Client: The target is a YkgJ family cysteine cluster protein from Thermoprotei: MRYFTWKRDYCTKCGKCCLETEMILLRSDIERIKSLGYDESFFVREIYGYKVLKNANGHCVFYNPLTKKCRIYPARPIGCRLYPIIYDEERGVTVDSYCPLANTVTKDELRRASRIIDKIVDELSRS

The starting minibinder is: GYDFSKMSKKEFRAEMRRERARYMAGELSLAERESLKEAALKYMHKNYEHPVLFGNPLSSVAN

This is the structural model for those sequences.
């Protein structure tokens, strides 16, 4: 599912959010990426009981800093597909000002993403 | 290295915003960025329910 269709063309040329990332990986994210032929040890780091995207040399292992492209763009983890919409425990669902497209997020986009994020947070809280 | 263990959440977030500004200005080495993320995740693990959601300390608590 493509959450923000118009942002796809920009994001495949940007990659800022692929730098210094610790994007959470759901079970479905991991299974989807494994189906492309990747071993978990290549892209999964476990920290405090969570599974997150592994980084190498300051960026996601799937990000090529020379081309600025993500090798698995169509199969990206749900968190990457929702970015710049993020979750902050003190503010709730919010927008990350680090992203060049942060000021383009509409109320409707935020509302749709909030339902998805709330469901994910609830699922993580049951673990 | 970095140590946030004695800070309130408000102090921690203010410090993370300062470090994100340094990061964006190119002032942090790779080793400093790794140390910063590790110390921030340690603090968040102790003080937040979900320390690793939708990005990293430089994108969430530093926002």
């Amino acid at each position: 599912m493509r959450y923000f269709t118009w942002k796809r063309d920009y994001c495949t040329k940007c990659g800022k959010c692929c730098l210094e990332t610790e994007m959470i990986l759901l079970r479905s994210d991991i299974e989807r990426i494994k189906s492309l032929g990747y071993d978990e040890s290549f892209f999964v780091r476990e920290i405090y009981g969570y599974k997150v995207l592994k980084n190498a040399n300051g960026h996601c292992v799937f990000y090529n800093p020379l081309t600025k492209k993500c090798r698995i763009y169509p199969a990206r983890p749900i968190g990457c597909r929702l970015y710049p919409i993020i979750y902050d425990e003190e503010r709730g669902v919010t927008v990350d000002s680090y992203c060049p497209l942060a000021n383009t997020v509409t109320k409707d986009e935020l509302r749709r993403a909030s339902r998805i994020i709330d469901k994910i947070v609830d699922e993580l809280s049951r673990s | 290295g970095y140590d946030f263990s004695k800070m309130s959440k408000k102090e921690f977030r203010a410090e993370m915003r300062r470090e994100r500004a340094r990061y964006m200005a190119g002032e942090l080495s790779l080793a400093e960025r790794e140390s910063l993320k590790e110390a921030a995740l340690k603090y968040m693990h102790k003080n937040y329910e979900h320390p690793v959601l939708f990005g990293n300390p430089l994108s969430s608590v530093a926002n």

Consultant: All structures and binding effects here are model predictions, not experimental findings.

Client: The first round makes p.Ser59Tyr in the binder's loop, where serine grazes target Ile86 and Asp96. Is it a predicted upgrade?

Consultant: More of a sidegrade, so Ser59 stays. Tyrosine rests against target Tyr98, but binder Arg20 loses its salt bridge to target Asp96, perhaps cancelling the gain.

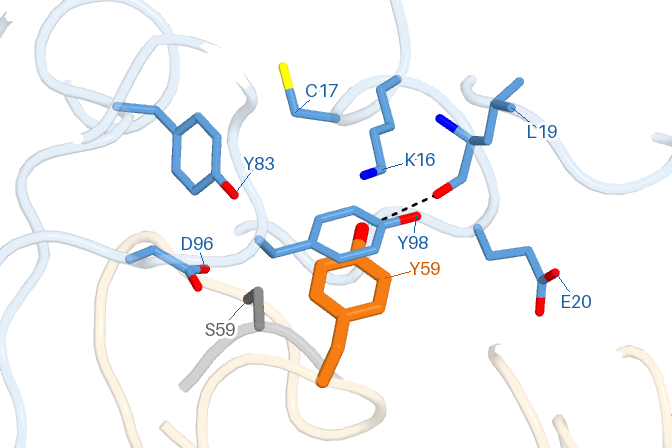
p.Ser59Tyr near target Asp96 and Tyr98, with the old side chain gray, the new one orange and target residues blue. Here and below, any dashes link polar atoms that lie close in one sampled model; the text goes by what most predictions agree on, which may be fewer bonds.

Client: Neighboring Ser60 brushes target Ile86, Tyr87, Asp88 and Arg91. Would p.Ser60Ala give a stronger or weaker predicted binder?

Consultant: Stronger, and it becomes the best design so far. Alanine makes little contact itself, but binder Leu53 gains a backbone hydrogen bond with target Tyr87. Dropping the hydroxyl may let the loop settle.

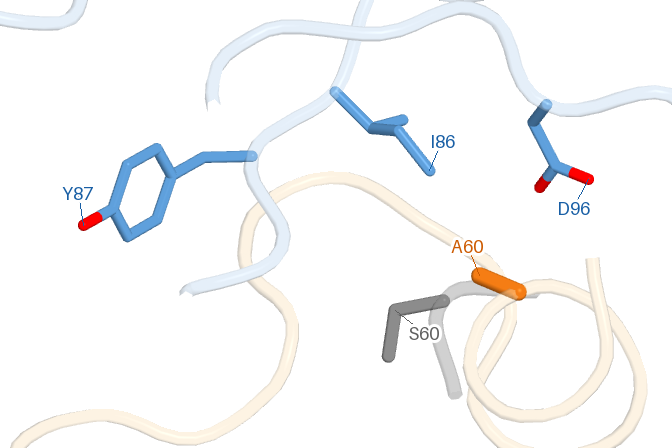
p.Ser60Ala beside target Ile86, Tyr87 and Asp96.

Client: Loop residue Phe54 nestles among target Met23, Gly79, Ile86, Ile117 and Ile120, while Ala60 skims target Asp88. Does p.Phe54Tyr/p.Ala60Glu gain or lose predicted affinity?

Consultant: It loses heavily. Tyr54 leaves most of that hydrophobic pocket and hydrogen-bonds to target Asp88, which Glu60 also approaches. A hydroxyl unsuited to the pocket or repulsion between acids could be responsible.

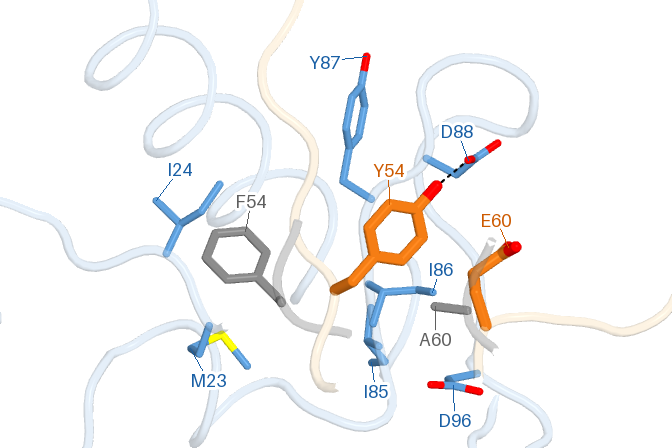
p.Phe54Tyr/p.Ala60Glu with target Met23, Ile86 and Asp88.

Client: In the loop, Glu49 hydrogen-bonds to target Ser125 and, through its backbone, target Tyr50 and Glu89. Asn56 touches target Glu20. Is p.Glu49Lys/p.Asn56His an upgrade in the model?

Consultant: Yes, and both edits carry forward. Lys49 keeps the backbone bonds, while His56 hydrogen-bonds to target Leu19's backbone and Asp96, and meets target Tyr98. Either that anchoring or removing an acid near target Glu89 could help.

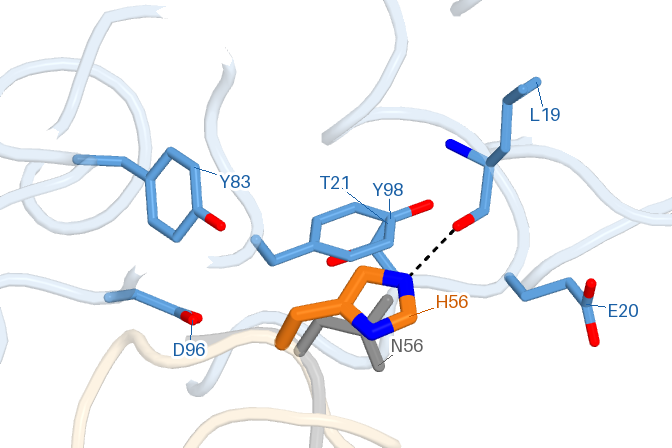
p.Asn56His among target Leu19, Asp96 and Tyr98.

Client: Lys42, in the second helix, leans on target Tyr48, and Lys49 on target Ser125. Would you expect p.Lys42Leu/p.Lys49Leu to bind more strongly or weakly?

Consultant: Much more weakly. Leu42 still reaches target Tyr48, but Leu49 loses target Tyr50 and Ser125. Removing positive charge may be costly against this acidic surface, though neither edit is isolated.

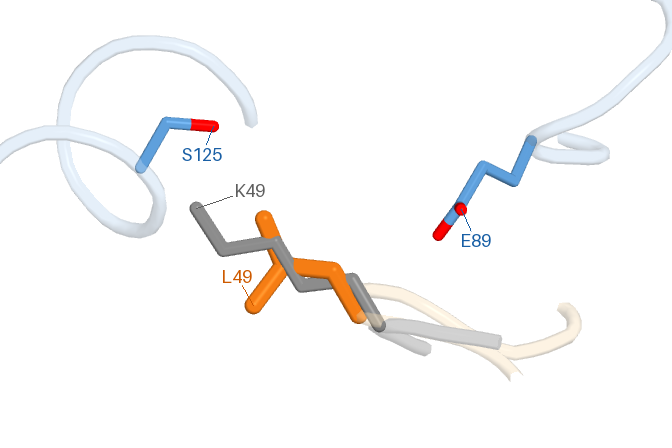
p.Lys49Leu near target Glu89 and Ser125.

Client: Arg13, in the first helix, forms salt bridges with target Asp88 and Glu90, and Phe54 occupies its pocket. What happens to predicted affinity with p.Arg13Asn/p.Phe54Val?

Consultant: It falls sharply, and no reliable bound arrangement emerges. Asparagine lacks the charge and valine the ring's bulk, so two anchors plausibly go at once.

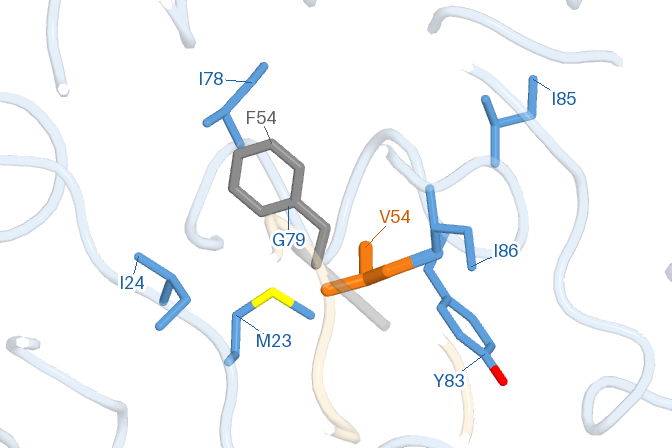
p.Phe54Val with target Met23, Ile78 and Gly79.

Client: Glu38, in the second helix, only grazes target Tyr48. Is p.Glu38Asp a predicted upgrade?

Consultant: No, a sidegrade, and it is set aside. Aspartate forms a salt bridge with target Arg45 but sits near target Glu22, so attraction and repulsion may balance.

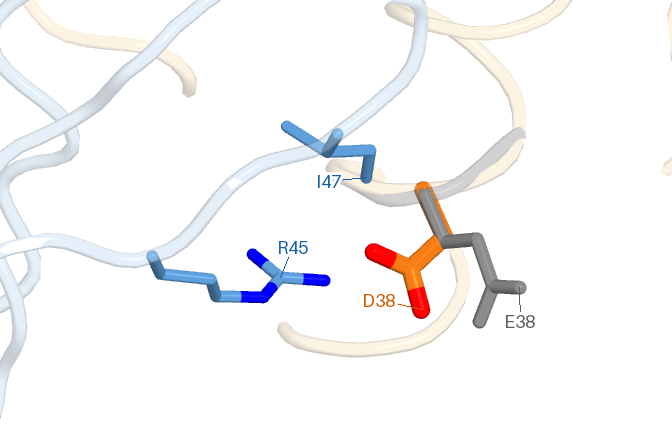
p.Glu38Asp beside target Arg45 and Ile47.

Client: Glu38 and Lys42 both border target Tyr48. Is p.Glu38Pro/p.Lys42Ala modelled as stronger or weaker?

Consultant: Weaker. Both replacements still border that tyrosine, so their contacts explain little. Proline may disturb the helix, or the lysine's charge may be missed.

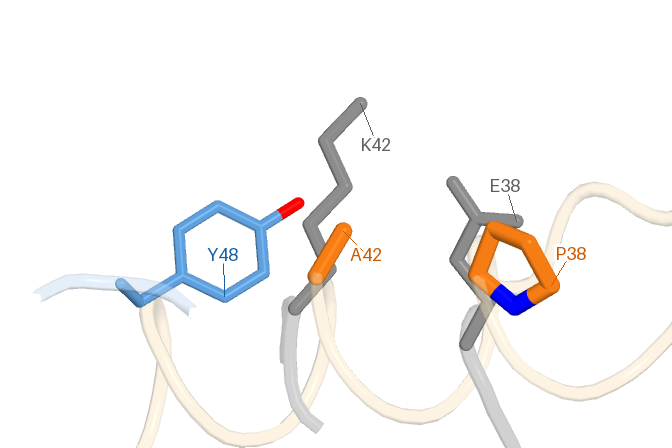
p.Glu38Pro/p.Lys42Ala next to target Tyr48.

Client: Lys37, in the second helix, pairs with target Glu22, and loop residue Leu53 lies against target Tyr87 and Leu124. Does p.Lys37Glu/p.Leu53Gln gain or lose predicted affinity?

Consultant: It loses a great deal. Glu37 pairs with target Arg45 instead, while Gln53 turns to target Asp88 and Glu89, abandoning the backbone bond with target Tyr87. The new polar contacts apparently cannot replace the old arrangement.

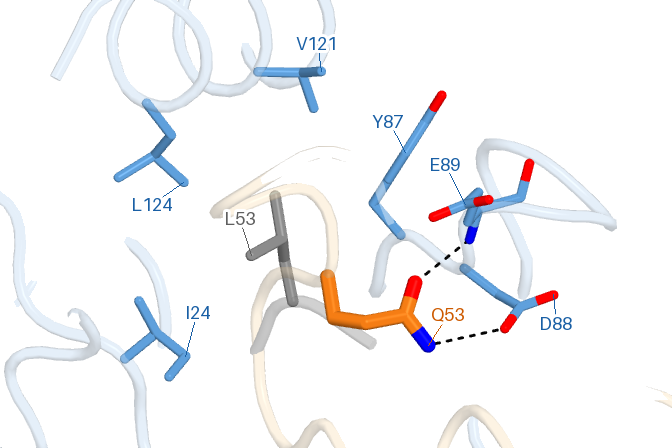
p.Leu53Gln among target Tyr87, Asp88, Glu89 and Leu124.

Client: Leu41, in the second helix, covers target Ile47 and Tyr48, and loop residue Val52 touches target Asp88. Is p.Leu41Val/p.Val52Glu an upgrade by prediction?

Consultant: No, a large downgrade. Val41 keeps only target Ile47, and Glu52 lands among target Ile24, Tyr50 and Leu124. Reduced coverage and a charge in greasy surroundings are both plausible causes.

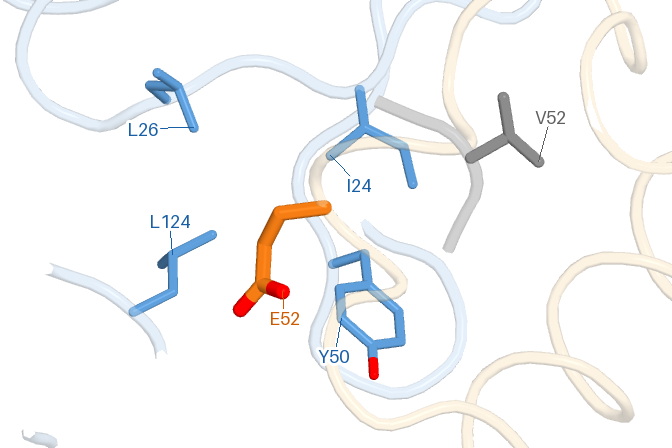
p.Val52Glu near target Ile24, Tyr50 and Leu124, with the old binder laid onto the new pose.

Client: Lys49 touches target Ser125, and terminal Asn63 hydrogen-bonds to target Arg91, Val95 and Ser97. Should we expect stronger or weaker binding from p.Lys49His/p.Asn63Glu?

Consultant: Neither, so the best design so far stands. His49 keeps its backbone bonds and adds a hydrogen bond to target Glu89. Glu63 retains target Ser97 but approaches acidic target Asp96. These changes may offset each other.

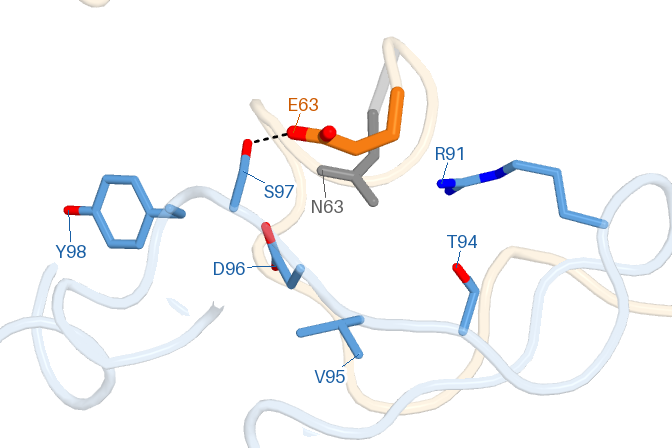
p.Asn63Glu beside target Arg91, Asp96 and Ser97.

Client: Lys37 pairs with target Glu22, and His45, further along that helix, meets target Tyr48. Does predicted affinity rise or fall with p.Lys37His/p.His45Ile?

Consultant: It falls steeply. Ile45 spreads over target Ile47, Tyr48 and Tyr50, but His37 merely touches target Glu20. The missing salt bridge is a suspect, though isoleucine could contribute.

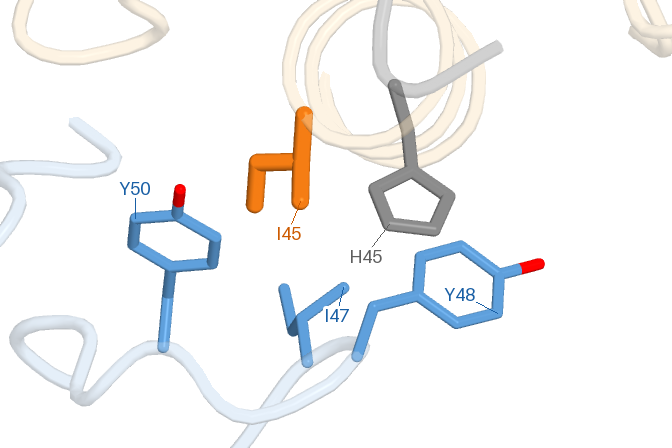
p.His45Ile against target Ile47, Tyr48 and Tyr50.

Client: Tyr23, in the first helix, lies against target Tyr98 and hydrogen-bonds to it. Is p.Tyr23Val a predicted upgrade?

Consultant: No, a major downgrade. Valine makes no lasting contact, and binder Arg20 loses its bond to target Ser97. Tyrosine's reach and hydroxyl probably secure this edge of the interface.

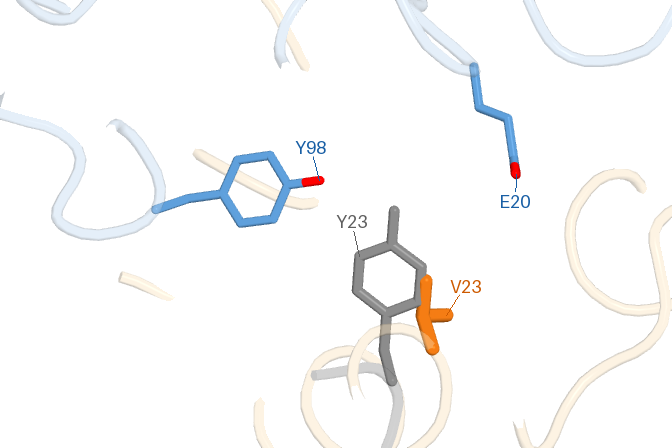
p.Tyr23Val with target Glu20 and Tyr98.

Client: Glu38 skims target Tyr48, while loop residue His50 hydrogen-bonds to target Tyr50 and Ser125 and touches target Leu124. Is p.Glu38Asp/p.His50Leu computed to be stronger or weaker?

Consultant: Stronger, and both edits join the best design so far. Asp38 again pairs with target Arg45. Leu50 trades those hydrogen bonds for nonpolar contact with target Val121 and Leu124. Since p.Glu38Asp alone was neutral, leucine's fit against this hydrophobic helix face probably drives the gain.

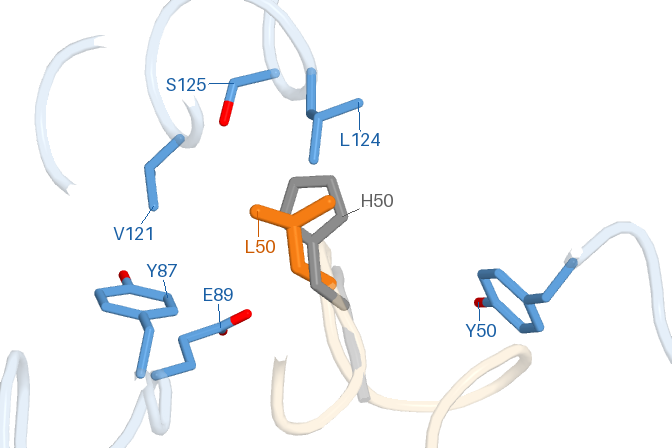
p.His50Leu beside target Val121, Leu124 and Ser125.

Client: Asn63 still hydrogen-bonds to target Arg91, Val95 and Ser97. Does p.Asn63Ile gain or lose predicted affinity?

Consultant: Neither, and Asn63 stays. Isoleucine keeps only the backbone bond to target Arg91, suggesting that the other bonds at this terminus add little.

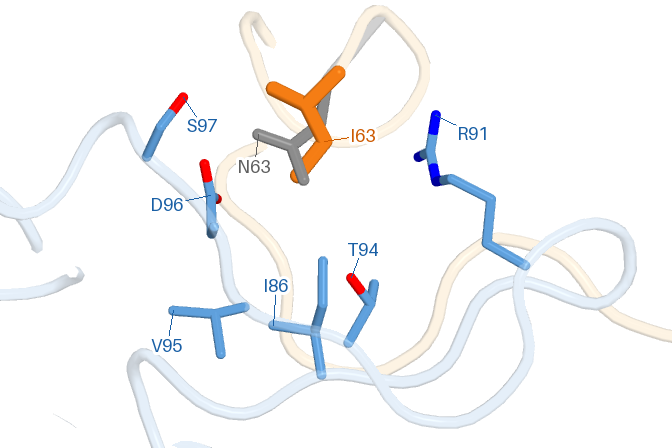
p.Asn63Ile near target Arg91, Val95 and Ser97.

Client: Asn47, ending the second helix, has no persistent target contact. Is p.Asn47His an upgrade in the model?

Consultant: No, a severe downgrade. Histidine makes no lasting contact either, yet binder Lys37 loses its salt bridge and binder Tyr23 its hydrogen bond. Local contacts cannot explain this; asparagine may shape the turn into the loop.

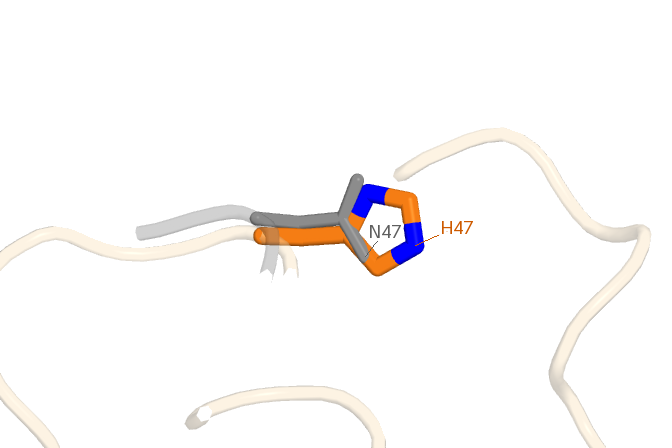
p.Asn47His, with no target residue close enough to be drawn.

Client: In the loop, Pro57 rests on target Thr21, and Ala60 brushes target Ile86, Asp88, Arg91 and Asp96. Would p.Pro57Phe/p.Ala60Phe be predicted stronger or weaker?

Consultant: Far weaker. Phe57 engages target Glu20 and Phe60 target Asp88 and Arg91, but binder Arg20 and Tyr23 lose their hydrogen bonds. The bulky rings may displace the loop, which also loses proline's stiffness.

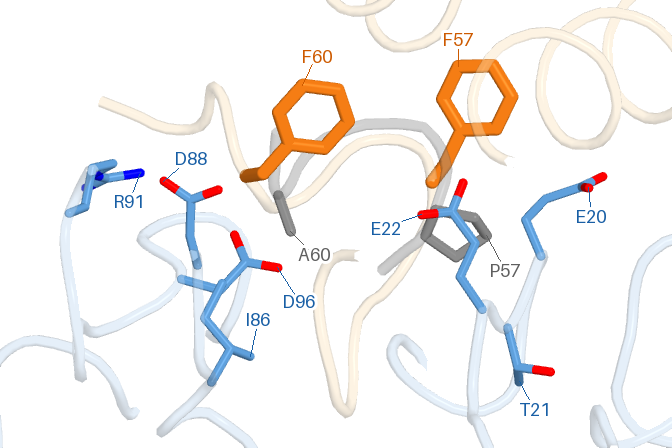
p.Pro57Phe/p.Ala60Phe with target Glu20, Asp88 and Arg91.

Client: Glu34, in the second helix, sits near target Glu20 and Glu22, and Pro57 touches target Thr21. Does p.Glu34Arg/p.Pro57Val gain or lose predicted affinity?

Consultant: It loses affinity. Arg34 removes the repulsion but finds no steady partner, and Val57 shifts to target Glu22. Losing proline's rigidity may matter, though it was never changed alone.

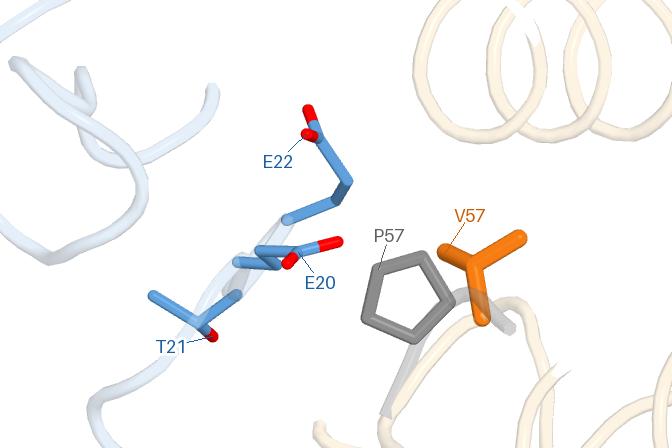
p.Pro57Val near target Glu20, Thr21 and Glu22.

Client: Which design is best overall?

Consultant: The one carrying p.Glu38Asp/p.Glu49Lys/p.His50Leu/p.Asn56His/p.Ser60Ala, predicted to bind far better than the start, with a confidently modelled interface: GYDFSKMSKKEFRAEMRRERARYMAGELSLAERESLKDAALKYMHKNYKLPVLFGHPLSAVAN

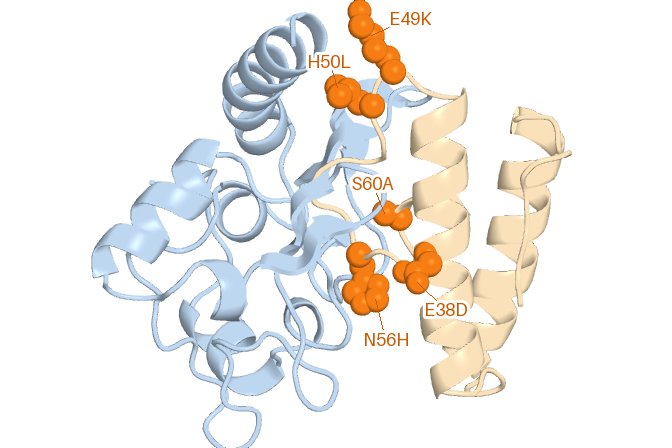
The final complex, with the target pale blue, the binder pale orange and side chains that differ from the start as orange spheres.

Client: What does this target want from a binder?

Consultant: The predictions favor a loop with a hydrophobic core: binder Phe54 in the pocket around target Met23, Ile78 and Ile120, Leu53 against target Tyr87, and Leu50 on target Val121 and Leu124. Position 60 does best small, and a polar residue at 49 and histidine at 56 fit the loop's flanks.

From the helices, they favor binder Tyr23 against target Tyr98, Leu41 over target Ile47 and Tyr48, and positive charges at 13 and 37 facing target Asp88, Glu90 and Glu22. Binder positions 59 and 63 look tolerant.

They argue against shrinking Tyr23 or swapping Asn47 for histidine. Less certainly, because those edits came in pairs, they also disfavor adding polarity at binder positions 52 to 54, enlarging Ala60, replacing Pro57, putting proline in the second helix and removing the interface's positive charges.